# Fitting a nanobody to Protein yippee-like

The site on the eukaryotic target Protein yippee-like poses a problem of mixed chemistry. Its loops and short helices set charged side chains and exposed backbone beside aliphatic and aromatic groups. A binder has to cover the greasy parts while replacing the hydrogen bonds that the polar parts would otherwise make with water.

Target sequence: LVCLPTFHSYLPRSHRTYSCVHCRAHLARHEELISKSFQGSHGRAYLFNSVVNVGCGPAEQRLLLTGLHSVADIFCESCKTTLGWKYEQAFESSQKYKEGKFIIEMSHMVKENGWD

Starting nanobody sequence: QVQLQESGGGLVQAGGSLRLSCTTSGFTSNPYAISWFRQAPGEEREFVGAIGSIGRDTDYADSVEGRFTISRDNAKNTFYLQMNSLKTEDTAVYYCARSLDDNLLSEKERFYAVWGQGTQVTVSS

This is the structural model for those sequences.
């Protein structure tokens, strides 16, 4: 199962946002941030309720620290840099809150707009 | 069944300090995060900060960062909110809440199923 395409859009400039480190395409609003305390392949990662301007690869089963999940790698739609993954399915009931949510690794994004 | 109980609230002058406690009872084998929220009269509940199970990961709302510190004492099953340099805007009922997952240090109250009853903090000018 592949992620549905999102609208290519610019997030409002007055909101705190995160953008792709390579091409500065907008990726997410801070209000969509669920948690900063996740771990990606290359360091800390943020869990978002929704993101924009990303594409997905195919879903694959992956054994994570918290158990078996089905995930699809995600990439910046504009520049194709790898960003993280989307949780398609969590097989442990305590982990179901992740389904449909997106991980973006901290190293792949920069804060933009509204961050003093 | 996990239960949470806050204590330590009271009246304090602006610029002062206060320490709240959140004691947990009941045991689960899963790690969890504890968060503090607050609610002023007529306002929605607001995230204050969170701490993970081993105390390494913390997160704070911008309005309290640098003034509030969350810590935990696992031997006593107790979590603390140290509030320094208090302002009248900090007046609220303070709640502790338990997440389902150690990594779930969320600003969103919907990710917390277990809540304490709250303790009143009043900051006078």
């Amino acid at each position: 199962l592949v992620c549905l395409p999102t609208f290519h859009s610019y997030l409002p400039r007055s909101h705190r946002t995160y953008s792709c480190v390579h091409c500065r395409a907008h990726l997410a609003r801070h209000e969509e941030l669920i948690s900063k305390s996740f771990q990606g392949s290359h360091g800390r990662a943020y869990l978002f309720n929704s993101v924009v301007n990303v594409g997905c690869g195919p879903a694959e089963q992956r054994l994570l620290l918290t158990g078996l999940h089905s995930v699809a790698d995600i990439f910046c739609e504009s520049c194709k840099t790898t960003l993280g993954w989307k949780y398609e399915q969590a097989f442990e009931s305590s982990q179901k809150y992740k389904e449909g949510k997106f991980i973006i690794e901290m190293s792949h994004m920069v804060k933009e707009n509204g961050w003093d | 069944q996990v239960q949470l109980q806050e204590s330590g609230g009271g009246l304090v002058q602006a610029g002062g300090s206060l320490r709240l406690s959140c004691t947990t009872s009941g045991f689960t084998s899963n790690p969890y995060a504890i968060s503090w929220f607050r609610q002023a009269p007529g306002e929605e509940r607001e995230f204050v900060g969170a701490i993970g199970s081993i105390g390494r990961d913390t997160d704070y709302a911008d309005s309290v960062e640098g003034r509030f510190t969350i810590s935990r004492d696992n031997a006593k099953n107790t979590f603390y909110l140290q509030m320094n340099s208090l302002k009248t805007e900090d007046t609220a009922v303070y709640y502790c809440a338990r997440s389902l997952d150690d990594n779930l240090l969320s600003e969103k109250e919907r990710f917390y199923a277990v809540w304490g009853q709250g303790t009143q903090v009043t900051v006078s000018s």

All structures and binding outcomes here are computed predictions, untested by experiment. Residues are numbered sequentially along each chain, without an antibody numbering scheme.

The starting nanobody, our first lead, engages mostly through CDR3, its third binding loop, which meets the target around I34, S35, F38 and Y97. Binder D59 in CDR2 and D62 in the framework form salt bridges with target K36 and R16, respectively. Every mutation below is in the binder, and each design is made from the current lead and compared with it.

## Design 1: D59T/D101R

Binder D59 rests against target K36 and pairs with its charge. In CDR3, D101 hydrogen-bonds to target Q95 and Y97 and lies against the tyrosine. For the D59T/D101R variant, predicted affinity relative to the current lead falls.

No reliable bound arrangement emerges, so there are no new contacts to read. Threonine cannot form a salt bridge, and arginine replaces a short hydrogen-bond acceptor with a long, positive donor. Either could be responsible, and neither is kept.

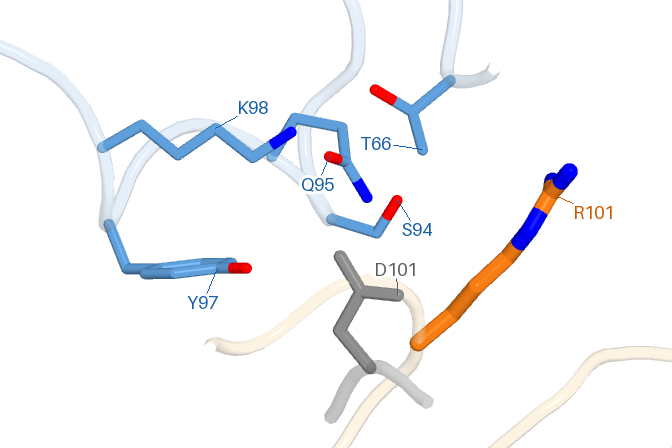
D101R, with the variant laid onto the earlier pose, shows the old side chain in gray, the new one in orange and target residues including Q95, Y97 and K98 in blue. These views use one predicted model apiece and draw its polar contacts as dashes; only those that persist from model to model count as bonds in the text.

## Design 2: L105F/R110I

Both CDR3 residues make only glancing contact, L105 with target I34, S35 and S37, and R110 with target N49. What happens to modelled binding with L105F/R110I is that it goes down.

The variant cannot be placed with confidence, and such light contacts do not explain why. Phenylalanine may crowd the target loop, or the branched isoleucine may alter the shape of CDR3. The starting design remains the current lead.

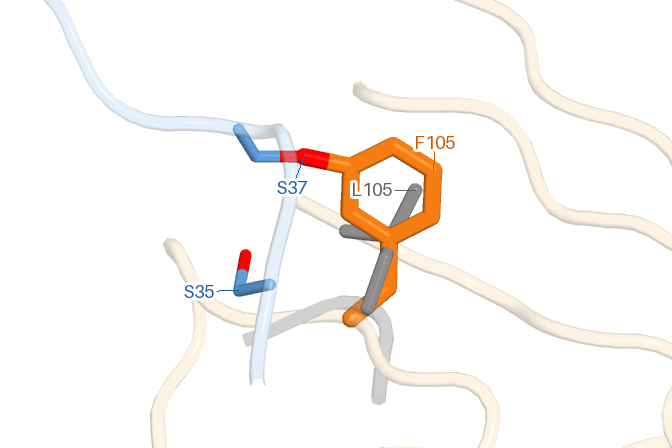
L105F is shown beside target S35 and S37.

## Design 3: L100P/F111Y

In CDR3, L100 has no lasting contact with the target, while F111 lies against target I34 and Y97. Predicted binding with L100P/F111Y improves, and both mutations pass into the current lead.

P100 just brushes target S94, and Y111 keeps the contact with target I34 but loses Y97. Binder D59 also stops packing against target K36, though their salt bridge survives. These contacts do not account for the gain. Proline restricts the backbone and may hold CDR3 in a useful shape, but this design cannot separate the two mutations.

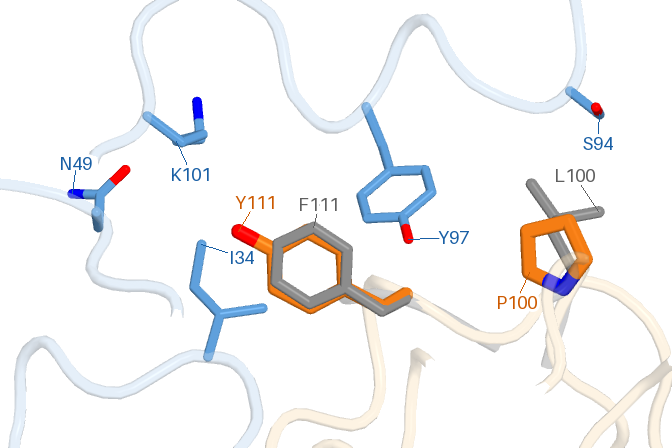
F111Y and L100P appear with target residues including I34, S94 and Y97.

## Design 4: N103P

N103, in the middle of CDR3, hydrogen-bonds through its backbone to target S35 and rests against target F38. For the N103P variant, predicted affinity falls steeply, and the current lead stands.

No dependable complex is found. Proline lacks a backbone NH and allows only a narrow range of backbone angles, so it probably suits a position poorly when the main chain itself takes part in binding. Losing the asparagine side chain may matter as well.

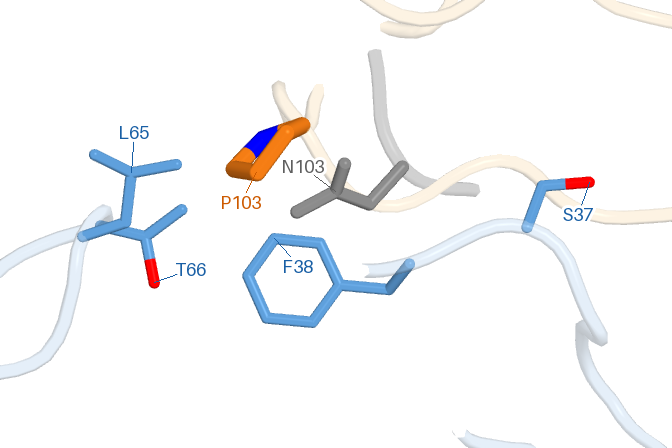
N103P is shown near target S37, F38, L65 and T66.

## Design 5: D101S

This mutation shortens and neutralizes D101, the hydrogen-bonding partner of target Q95 and Y97. Computed binding with D101S goes down sharply, so the aspartate stays.

The model no longer settles on a binding mode. Serine can form hydrogen bonds, but its hydroxyl probably cannot match the reach or charge of a carboxylate. Because D101 changes alone here, we can attribute the loss to this position, which we could not do in design 1.

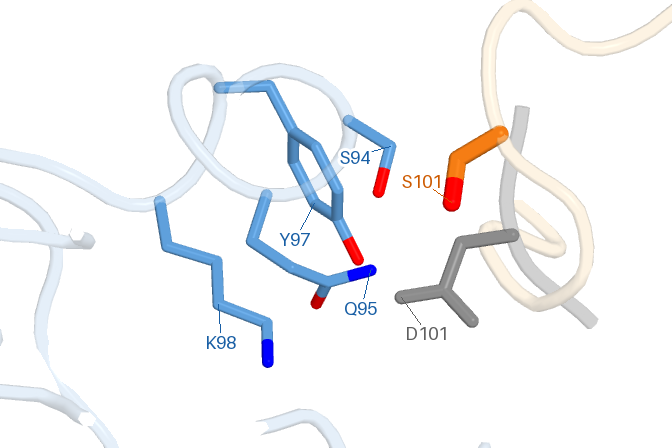
D101S is drawn with target S94, Q95, Y97 and K98.

## Design 6: D57G/N103Q/S106G

In the current lead, D57 of CDR2 forms a salt bridge with target R44, and N103 meets target S35 and F38. S106 of CDR3 sits against target I34 and hydrogen-bonds to its backbone. Predicted binding with D57G/N103Q/S106G worsens greatly, and all three mutations are dropped.

Without a trustworthy structure, we can only infer the cause. The glycines remove polar side chains and may loosen their loops, while glutamine pushes the amide at position 103 one carbon farther out. The blame cannot be divided among them.

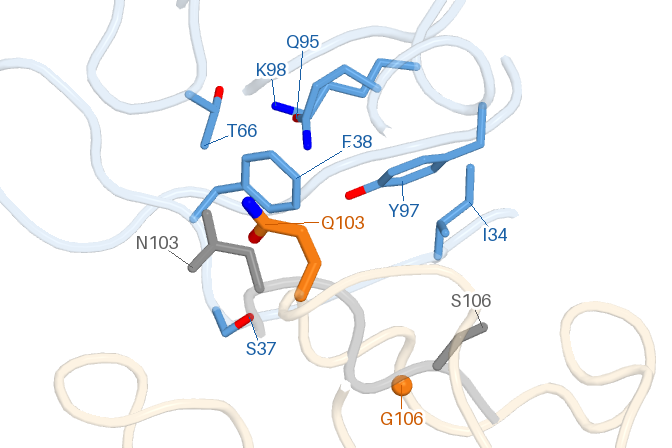
N103Q and S106G appear among target residues including I34, S37, F38 and Y97.

## Design 7: P100L/N103G/Y111F

P100, which grazes target S94, and Y111, which leans on target I34, return to their starting identities. N103 gives up its side chain beside target F38. For this variant, expected affinity falls far below that of the current lead, which is retained.

Notice that this sequence is simply the starting design with N103G. The start has a defined bound position and this variant has none, which points to the glycine. Since glycine retains its backbone NH, the asparagine side chain probably contributes too, through packing or by steadying the loop.

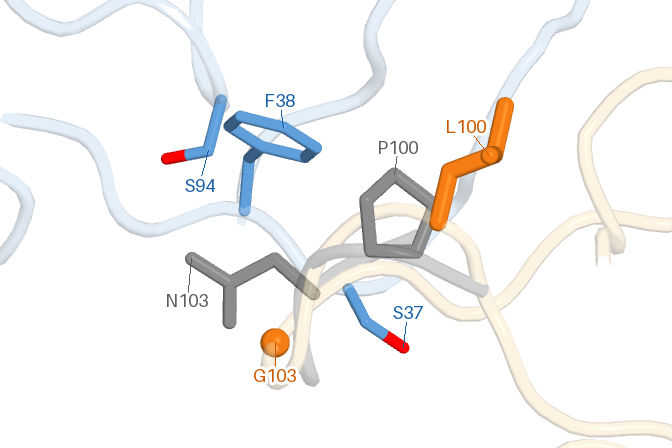
N103G and P100L are shown with target S37, F38 and S94.

## Design 8: D59W

A large aromatic residue replaces D59, the salt-bridge partner of target K36. What happens to predicted binding with D59W is that it goes down by a wide margin.

The nanobody's placement becomes uncertain. Tryptophan can lie favorably against a lysine, but here the lost negative charge, the added bulk or both seem to outweigh any such benefit. The current lead keeps D59.

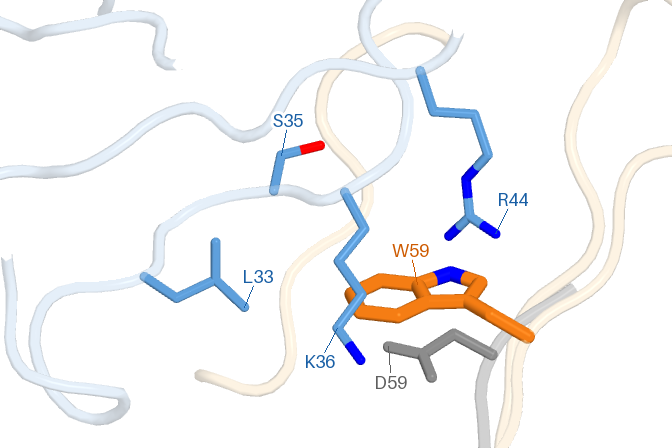
D59W is drawn near target L33, S35, K36 and R44.

## Design 9: Y111R

The ring of binder Y111 rests on the hydrocarbon side chain of target I34. Modelled binding with Y111R worsens severely, and the mutation is discarded.

No convincing complex is available to inspect. A likely explanation is that target I34 needs a nonpolar partner, whereas arginine brings a flexible chain and a charge that is costly to shield from water. Nearby target K101 could add repulsion.

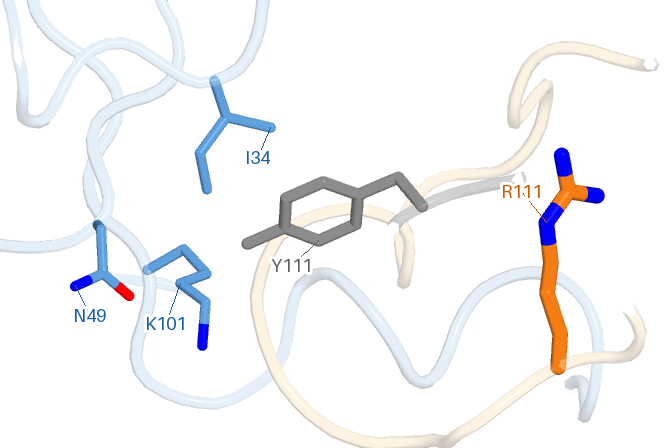
Y111R, with the variant laid onto the earlier pose, is shown beside target I34, N49 and K101.

## Design 10: N103R/L104T

These CDR3 neighbors touch different parts of the site: N103 contacts target S35 and F38, and L104 presses against target Y97. For the N103R/L104T variant, predicted affinity falls a long way, leaving the current lead in place.

The bound geometry is unresolved. Arginine may be too long for the space, and threonine offers less hydrophobic surface than leucine. Since N103 changes here too, we cannot tell how much L104 matters by itself.

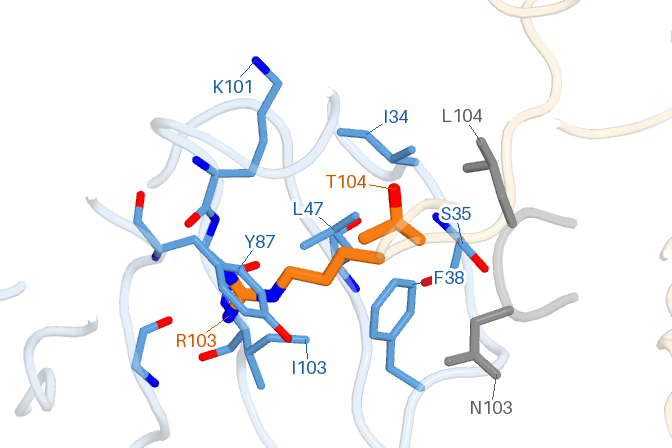
N103R and L104T, with the variant laid onto the earlier pose, appear with target residues including I34, S35 and F38.

## Design 11: G55R

G55 in CDR2 has no side chain and makes no persistent contact with the target. Computed binding with G55R goes up, and this design becomes the current lead.

R55 hydrogen-bonds to the backbone of target S37. Other contacts appear with it: binder D57 hydrogen-bonds to target S37, while binder N103 packs against that serine and hydrogen-bonds to target Y97. Arginine plausibly spans a gap that glycine leaves open, helping both loops settle onto the target.

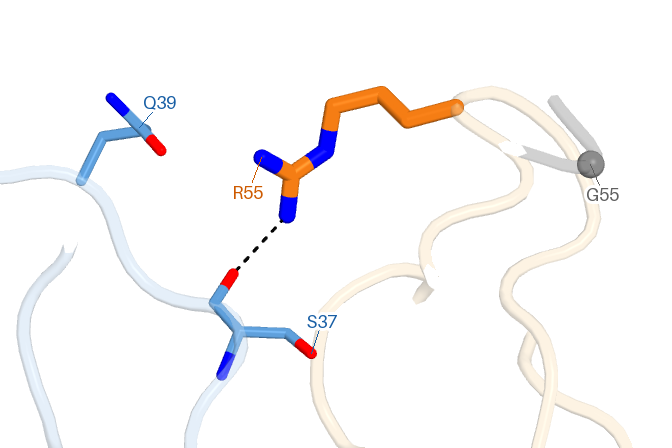
G55R, with the old binder laid onto the new pose, is shown near target S37 and Q39.

## Design 12: N30S/E109V/Y111F

Neither N30 in CDR1 nor E109 in CDR3 touches the target consistently, while Y111 sits on target I34. Predicted binding with N30S/E109V/Y111F improves, and the current lead takes on all three mutations.

S30 and V109 likewise have no steady target partner, but F111 lies against both target I34 and Y97. Removing the hydroxyl may let the ring fit this nonpolar patch better, although indirect effects of the other mutations remain possible. Design 3 made the opposite swap, so a mutation carried along in a better design has not necessarily helped it.

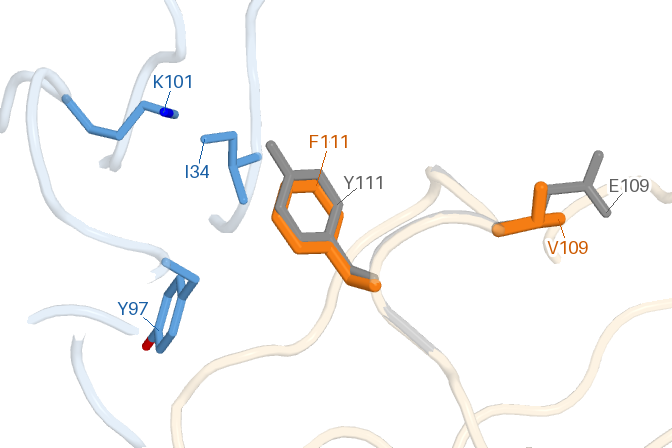
Y111F and E109V are drawn with target I34, Y97 and K101.

## Design 13: P100Y

Tyrosine replaces P100, whose only contact is a light touch on target S94. For the P100Y variant, expected affinity relative to the current lead falls, so the proline stays.

Y100 finds no stable contact on the target. The larger side chain therefore appears to gain nothing while giving up proline's backbone restraint. This supports the idea that position 100 acts through loop shape.

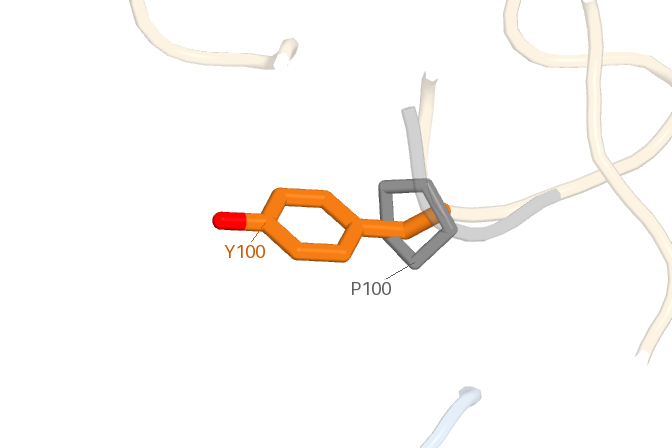
P100Y is shown with no target residue close enough to be drawn.

## Design 14: E107N

E107 in CDR3 skims target H30 and I34, and the mutation makes it shorter and neutral. What happens to predicted binding with E107N is that it stays about the same, and the current lead keeps E107.

N107 lightly touches target L33 and I34. Binder P100 now packs against target Y97, and binder K108 gains a hydrogen bond to the backbone of target L33. These additions bring no clear benefit, and the charge at position 107 seems dispensable.

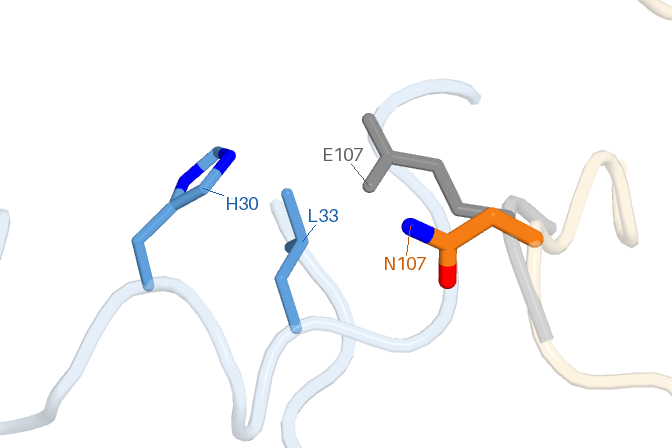
E107N appears beside target H30 and L33.

## Design 15: R55F/K108R

In the current lead, R55 hydrogen-bonds to both the backbone and the side chain of target S37. K108 in CDR3 hydrogen-bonds to the backbone of target E31. Modelled binding with R55F/K108R worsens greatly, and neither mutation is kept.

R108 retains the bond to target E31 and adds a backbone hydrogen bond, packing and a salt bridge with target E32. However, F55 makes no steady contact, and binder D57 loses its hydrogen bond to target S37. The losses around that serine probably dominate, since a phenyl ring cannot replace arginine's donors. K108R is not tested alone, so its own effect is unknown.

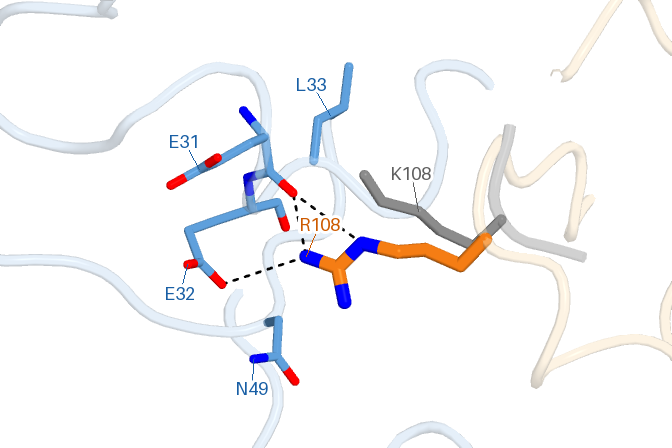
K108R is shown with target E31, E32, L33 and N49.

## What the predictions favor at this site

The best design overall is design 12, which differs from the start by N30S/G55R/L100P/E109V.

Final sequence: QVQLQESGGGLVQAGGSLRLSCTTSGFTSSPYAISWFRQAPGEEREFVGAIGSIRRDTDYADSVEGRFTISRDNAKNTFYLQMNSLKTEDTAVYYCARSPDDNLLSEKVRFYAVWGQGTQVTVSS

Its predicted binding is far better than that of the start, though confidence in the modelled interface is only moderate.

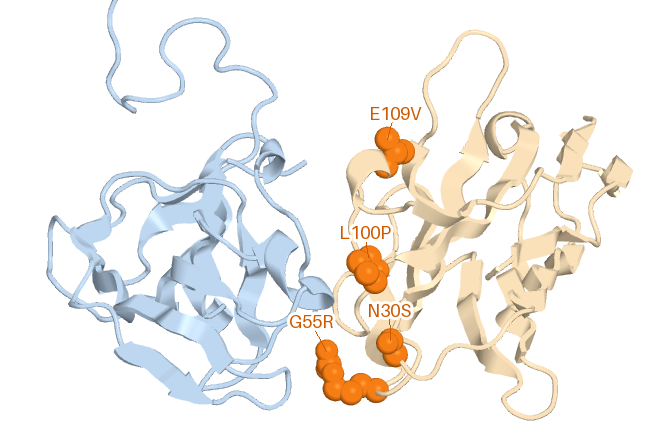
The whole final complex shows the target in pale blue and the binder in pale orange, with side chains that differ from the start as orange spheres.

The predictions favor a binder that supplies hydrogen bonds along the target stretch from E31 to S37. Binder K108 and S106 reach the target backbone, the backbones of binder N103 and L105 meet target S35, and a long donor such as R55 reaches target S37. Acidic binder residues D57, D59 and D62 complement target R44, K36 and R16, respectively, although only D59 is varied alone.

Around target Y97 and F38, the models favor compact polar residues, with aspartate at binder position 101 and asparagine at 103. Nonpolar side chains complete the fit, with L104 against target Y97 and F111 against both target I34 and Y97. Proline is favored at binder position 100, probably for loop shape.

The same predictions argue against replacing N103, shrinking D101 to serine, putting tryptophan at 59 or placing arginine at 111. They also caution against giving up the hydrogen bonds to target S37, even when new contacts appear elsewhere.